Mutations in a 94-residue minibinder against Lactiplantibacillus plantarum 6-phosphogluconolactonase

The surface of 6-phosphogluconolactonase covered by the binder comprised several largely hydrophobic strands, bordered by loops and helices bearing many polar residues. All structures and binding changes were computed predictions, and none was measured.

Target sequence: MQEDHIHEMTMENYSIFNQQIEDAGGLDLMLLGLGSDGHFCGNMPLVTKFESLSYEAEITEEYPWYGVFADIYKAYDQPVARSSVTMGPLSVLKAKEVLLIVSGASKAEALDRLSNGPITEEFPASVLRLHSNITVIADEDALQLID

Starting binder sequence: QESPKEYVDRVVEEIAKILEKKGKSKGNIGYQDFNDEDEDSFISEDDIKYIISLIKKLSSKDKKIREEAKEDLKEAFYYLIKKGKIEKLIKFKN

Folding the sequences together gives this model.
Amino acid sequence: MQEDHIHEMTMENYSIFNQQIEDAGGLDLMLLGLGSDGHFCGNMPLVTKFESLSYEAEITEEYPWYGVFADIYKAYDQPVARSSVTMGPLSVLKAKEVLLIVSGASKAEALDRLSNGPITEEFPASVLRLHSNITVIADEDALQLID
Amino acid sequence: QESPKEYVDRVVEEIAKILEKKGKSKGNIGYQDFNDEDEDSFISEDDIKYIISLIKKLSSKDKKIREEAKEDLKEAFYYLIKKGKIEKLIKFKN
């Protein structure tokens, strides 16, 4: 069931999604997880441009996490999708507040790199350090490499 | 110094304040995430849906509903961060 104030980008609306968000008054809150490779949403290390708004990313066998996509589609007896839609880094940075939830030891290096590493498209989440209203909630396992 | 519990409480109050200011308009909440292969580091889709349902209630005109949602959201964050463990507040420095 679709909520009138919960915004999820779809294949049907991605071409006008950025305008729809602006017409609704912008995003007040964006909830994110952190990928161990630094991806967030569908912004993967090989394809991300920090200036991008919401966009469609082509899925090829060289796409990061392709194996995970392939396994999911096999479970549903479907061919692997040829593209995926995502909120781009600029779309996320325009939200009034970002809440990043990080759990588990497998994320510790990524969280350390987010906190202490360079801002680079090779680690897309690094751009989130530029957001003036980012909040991170993390467990002890994810924080083990940070003071 | 702020404890992890005090941090969660402050974050929930800040979110509630932002969403309450919308008046008749409900706050616009976005999310998009990918599952990765490490299951122990992942917030489930049901957990996300529950958190979103609580955040939606923070825009309610009914003060009792807003206050109950704030307390429930605090408890949800305490639970997701593993009860009994102290979580460190991270502020990025620019």
């Amino acid at each position: 069931m679709q909520e009138d104030h919960i915004h999820e980008m779809t294949m049907e609306n991605y071409s006008i999604f950025n305008q729809q968000i602006e017409d609704a008054g912008g995003l007040d809150l964006m909830l994110l997880g952190l990928g161990s490779d630094g991806h967030f949403c569908g912004n993967m290390p090989l394809v991300t441009k920090f200036e991008s708004l919401s966009y469609e990313a082509e899925i090829t066998e060289e796409y990061p996490w392709y194996g995970v996509f392939a396994d999911i589609y096999k479970a549903y007896d479907q061919p692997v999708a040829r593209s995926s839609v995502t909120m781009g880094p600029l779309s996320v940075l325009k939200a009034k507040e970002v809440l990043l939830i990080v759990s588990g030891a497998s994320k510790a290096e990524a969280l350390d790199r987010l906190s202490n590493g360079p801002i680079t498209e090779e680690f897309p989440a690094s751009v989130l350090r530029l957001h003036s209203n980012i909040t991170v909630i993390a467990d002890e396992d994810a924080l083990q490499l940070i003071d | 110094q702020e404890s992890p519990k005090e941090y969660v409480d402050r974050v929930v109050e800040e979110i509630a304040k932002i969403l309450e200011k919308k008046g008749k308009s409900k706050g616009n909440i976005g999310y998009q995430d990918f599952n990765d292969e490490d299951e122990d580091s992942f917030i489930s889709e049901d957990d996300i849906k529950y958190i979103i349902s609580l955040i939606k209630k923070l825009s309610s005109k009914d003060k009792k509903i807003r206050e109950e949602a704030k307390e429930d959201l605090k408890e949800a964050f305490y639970y997701l961060i593993k009860k009994g463990k102290i979580e460190k507040l991270i502020k990025f420095k620019n």

Mutations always refer to the binder, and each trial was compared with the best variant so far, called the working design.

Trial 1 introduced E14S/G27A, in the first helix and a loop. The starting binder had no reliable pose from which to read contacts. The pair was predicted to benefit binding and became the working design. S14 grazed target E97, and A27 rested against target D28. Removing a negative charge near E97 may have helped, although neither mutation was tested alone.

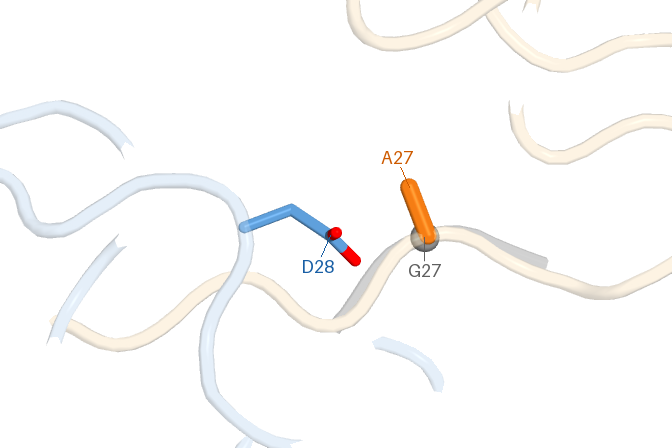
G27A beside target D28, with old side chains gray, new ones orange and target residues blue. Dashes in these pictures mark polar contacts in a single prediction; the description keeps to bonds found in a majority of the models.

Trial 2 tested I18V/D36T/D40E. I18 had packed against target E97, D36 had hydrogen-bonded to target H39 while lying near the like-charged D37, and D40 had hydrogen-bonded to target A105 and S106. Predicted binding was essentially unchanged, and the working design stayed. V18 and T36 made only glancing contacts, and E40 made no persistent ones. Relief of repulsion may have offset the lost bonds.

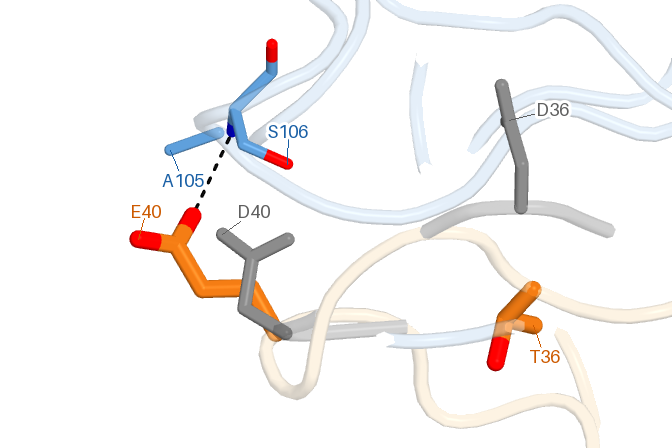
D36T/D40E with target A105 and S106, the old binder superimposed on the new pose.

Trial 3 made the strand mutations N28G/I29M/K88F. N28 had hydrogen-bonded to target H7, A24, G26, D28 and L29. I29 had paired with the backbone of target H5 and H7, and K88 had lain against target D147. Modelled recognition of the target was poorer, and no reliable pose emerged. Loss of the asparagine's side-chain bonds was one plausible cause.

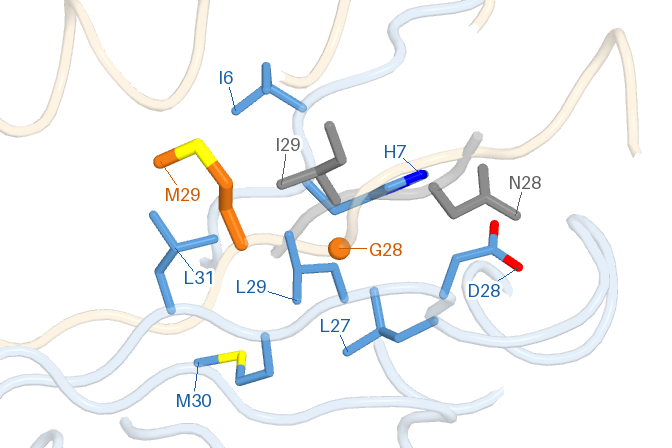
N28G/I29M superimposed on the earlier pose, with target I6, H7 and L27 to L31.

Trial 4 combined F34H/I55Y/G84Y. F34 had contacted target C41, helical I55 had packed against target L29 and L31, and G84 had skimmed target D139 to D141. The variant was expected to bind far worse and could not be placed with confidence. Added polarity or bulk may have disturbed the hydrophobic packing.

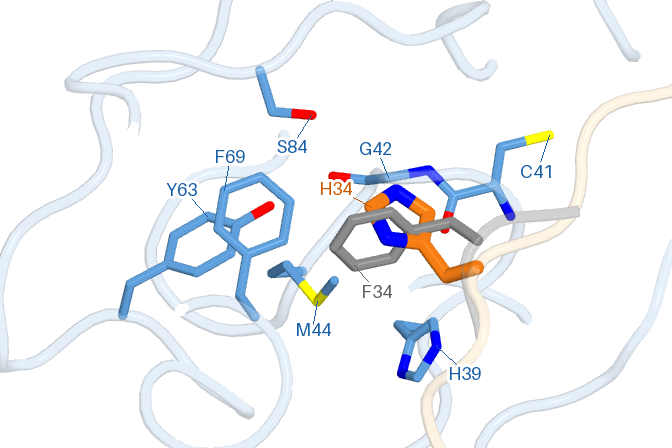
F34H among target residues including H39, C41, M44 and F69.

Trial 5 changed three loop residues, E37R/F92A/N94D. E37 had formed a salt bridge with target K107, F92 had packed against target L114, I134 and V136, and N94 had hydrogen-bonded to target H131 and S132. The set was predicted to be neutral and was not kept. The new residues made little or no contact, but fresh packing of binder D38 against target K107 and binder I86 against target I137 may have compensated.

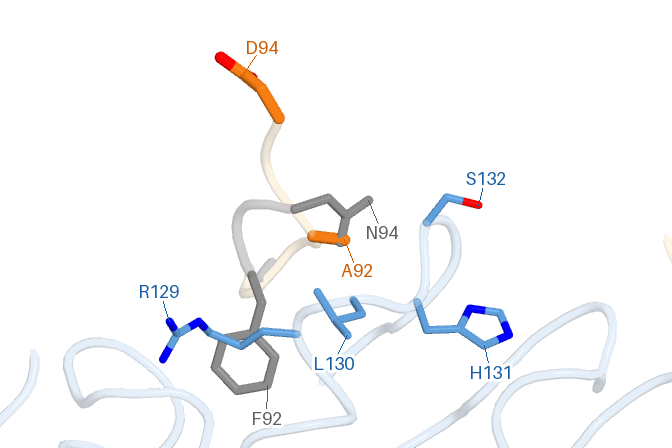
F92A/N94D with target R129 to S132, the old binder superimposed on the new pose.

Trial 6 paired N28L/N94D, again replacing the asparagines bonded around target G26 and H131, respectively. This conferred diminished predicted binding, with no dependable pose. Because N94D had been tolerated in trial 5, suspicion fell on N28L, whose side chain cannot form hydrogen bonds.

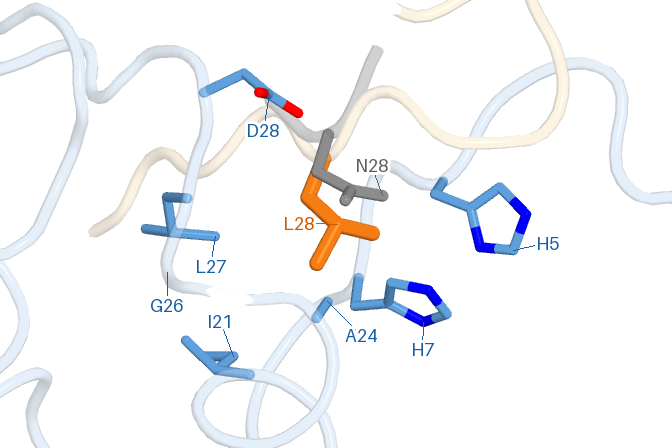
N28L near target H7, A24, G26 and D28.

Trial 7 tested I29R/F92Y. I29 had packed against target I6, and F92 against the patch around target L114. Computed recognition was far poorer, and the pose became uncertain. Placing a charge or a hydroxyl against nonpolar surface might have been responsible.

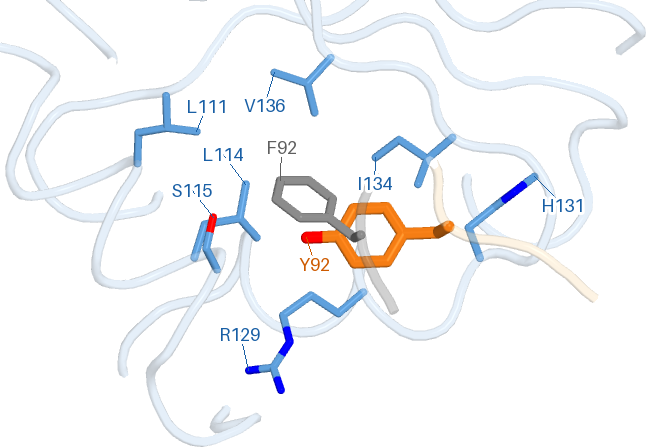
F92Y near target L114, S115, R129, I134 and V136.

Trial 8 made F34H/G84V, at the loop positions that had touched target C41 and D139 to D141. The variant was predicted to bind worse and lacked a reliable pose. Since trial 4 had also altered both positions, the effect of histidine could not be separated from that of losing a flexible glycine.

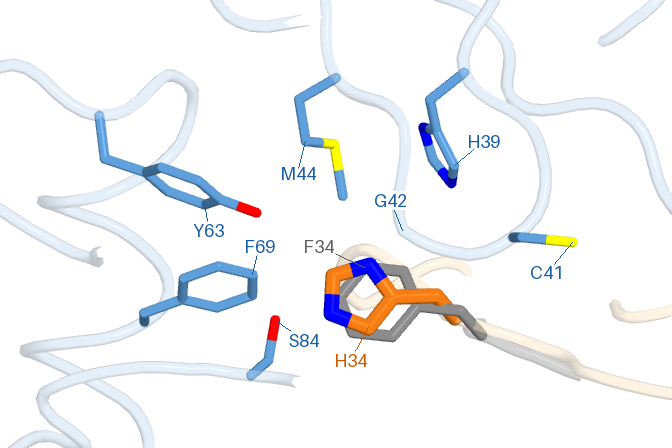
F34H with target H39, C41, Y63 and F69.

Trial 9 replaced two aromatic residues with F42I/F92H. F42 had rested on target S103 and D139, and F92 on the L114 patch. The computed effect was neutral, and the working design was retained. Neither new residue held a lasting contact, and binder D40 lost bonds to target A105 and S106. Both phenylalanines seemed dispensable, although the contacts did not explain why.

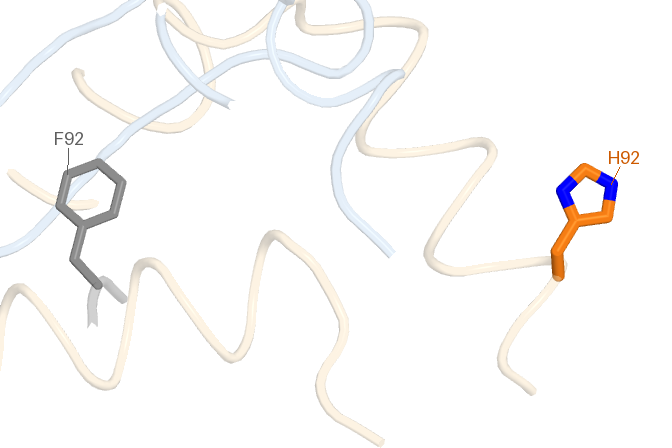
F42I/F92H variant at position 92, the old binder superimposed on the new pose, with no target residue close enough to draw.

Trial 10 introduced A27V/G30N/F42M. A27 had touched target D28, G30 had paired with the backbone of target L29 and L31, and F42 had contacted target S103 and D139. The mutations reduced predicted binding and left no credible pose. A polar amide at position 30 may have suited the nearby hydrophobic target side chains poorly.

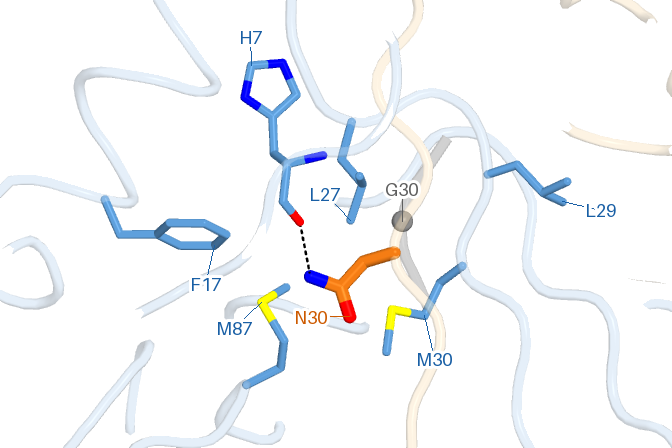
G30N near target F17, L27, M30 and M87.

Trial 11 tested G30F/L89P/F92L. G30 had offered only backbone pairing, L89 had packed against target A138, and F92 against the L114 patch. Modelled recognition was better, and this became the working design. F30 kept the pairing and packed against target H7, M9, F17, M30 and M87, while binder I29 shifted from target I6 to L29. P89 and L92 made no sustained contacts, so burial of the new ring was the likeliest, though unisolated, cause.

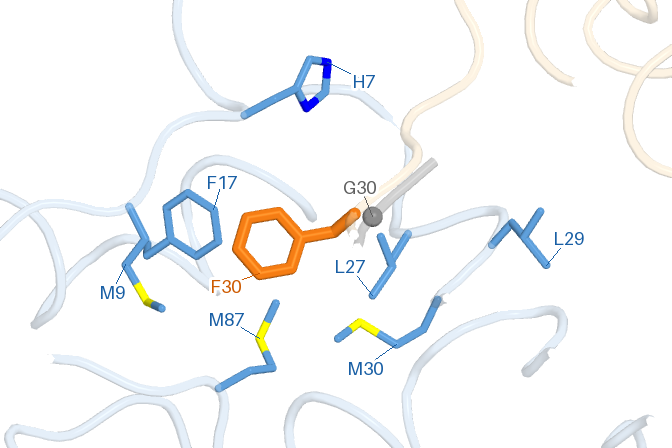
G30F among target H7, M9, F17, M30 and M87.

Trial 12 combined D38N/F42K/P89M. D38 had hydrogen-bonded to target S106, F42 had rested on target D139, and P89 had lacked a regular partner. The variant was predicted to bind far better and was carried forward. N38 made only light contacts, whereas K42 formed a salt bridge with target D141 and a backbone hydrogen bond to S103. M89 packed against target I137, and binder I15 gained contacts with target E97 and L99. Charge complementarity and removal of a proline from a strand may both have contributed.

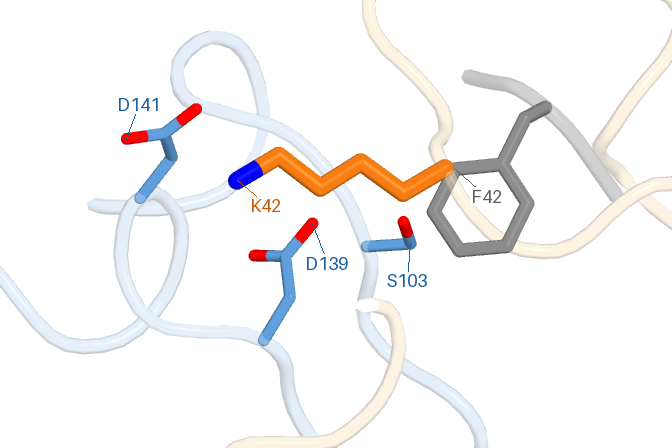
F42K with target S103, D139 and D141.

Trial 13 made F30G/K88Y. F30 had packed against target M9, M30, L32 and M87, while K88 had paired with the backbone of target A138 and touched L143. The pair was predicted to be highly detrimental, and no reliable pose remained. Losing the ring probably mattered, but glycine had supported a pose earlier, so K88Y may have shared responsibility.

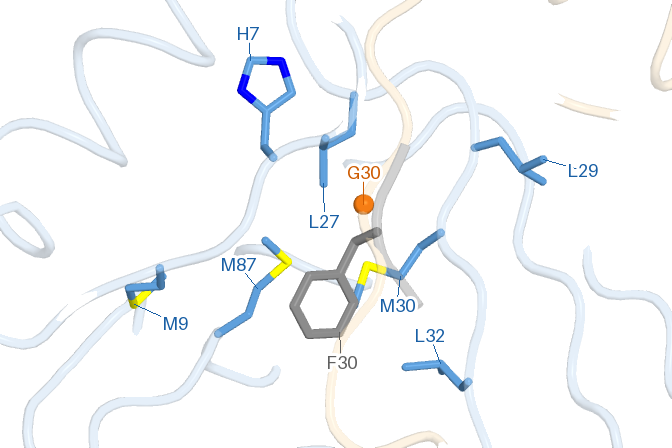
F30G near target M9, M30, L32 and M87.

Trial 14 tested S14H/F30I/S41H. S14 and S41 had hydrogen-bonded to target E97 and S103, respectively, and F30 had occupied the methionine-rich patch. Predicted binding was greatly diminished. H14 kept its bond, but H41 only brushed S103, and I30 retained the backbone pairing without reaching target M9 or L32. Binder I15, I18 and K26 also lost contacts, suggesting a looser fit overall.

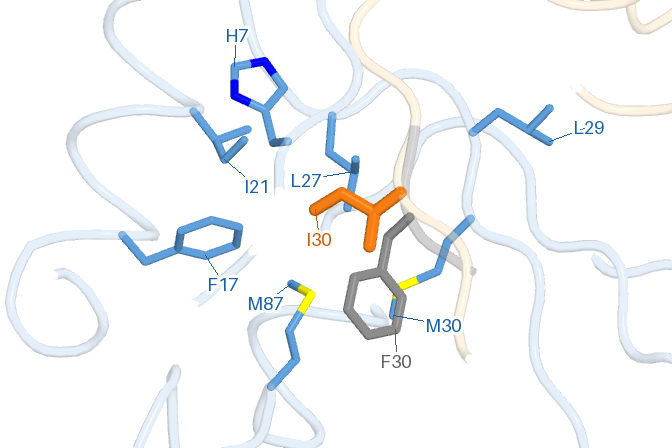
F30I with target F17, L27, M30 and M87.

Trial 15 introduced Y31K/E37L/K88L. Y31 had packed against target L31, E37 had contacted target W65 and K107, and K88 had paired with target A138. Computed recognition was far poorer. K31 still touched L31 and added backbone bonding to target M9, but L37 lost the K107 salt bridge and L88 had no stable contact. These losses apparently outweighed the gains.

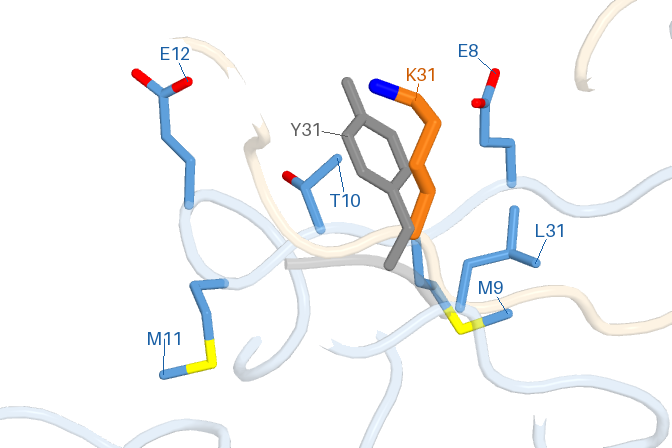
Y31K near target E8 to E12 and L31.

Trial 16 made L19E/N38W. Helical L19 had packed against target D28, and N38 had lightly touched target S103, S106 and K107. The variant was expected to bind far worse and could not be positioned reliably. Repulsion between E19 and target D28, or crowding by tryptophan, could have accounted for this.

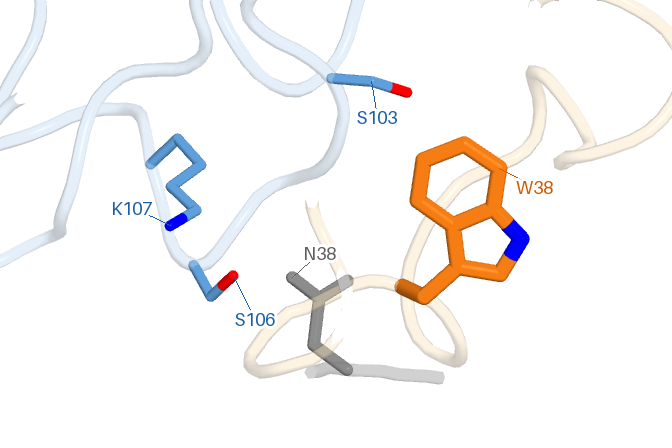
N38W superimposed on the earlier pose, with target S103, S106 and K107.

The best design was that of trial 12, carrying E14S/G27A/G30F/D38N/F42K/L89M/F92L relative to the start. It had a confidently modelled interface and far better predicted binding than the starting binder.

Final binder sequence: QESPKEYVDRVVESIAKILEKKGKSKANIFYQDFNDENEDSKISEDDIKYIISLIKKLSSKDKKIREEAKEDLKEAFYYLIKKGKIEKMIKLKN

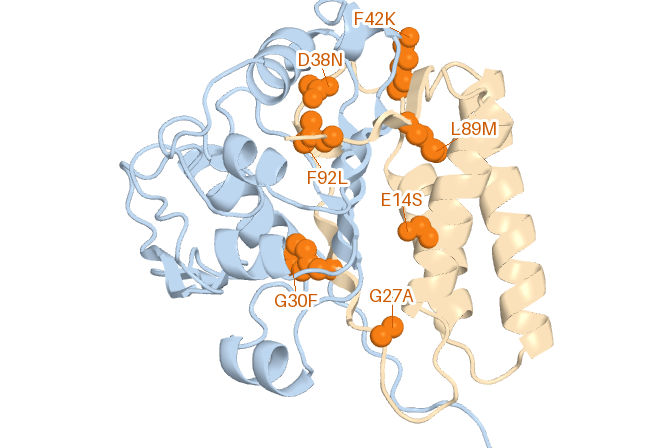
The final complex, with the target pale blue, the binder pale orange and side chains differing from the start as orange spheres.

Overall, the predictions favored two binder strands pairing with the target backbone, one through positions 28, 30 and 32 along target D28 to L31, and the other through positions 87 to 92 along target I134 to A138. In the first, they favored a hydrogen-bonding asparagine at 28, isoleucine at 29 and an aromatic ring at 30 against the target's methionines. In the second, they favored lysine at 88 and methionine over proline at 89, against target I137. Binder I15 and I55 added hydrophobic cover over target L29, while position 92 tolerated several side chains.

At the polar rim, the favored design placed lysine at 42 against target D141, serine at 41 against target S103 and glutamate at 37 against target K107, although that last bridge was once lost without a net penalty. The predictions argued against acidic residues at 14 and 19, facing target E97 and D28, added polarity at 29, 30 and 34, and added bulk at 38 and 84. Because mutations were always tested in combination, each of these preferences remained an inference.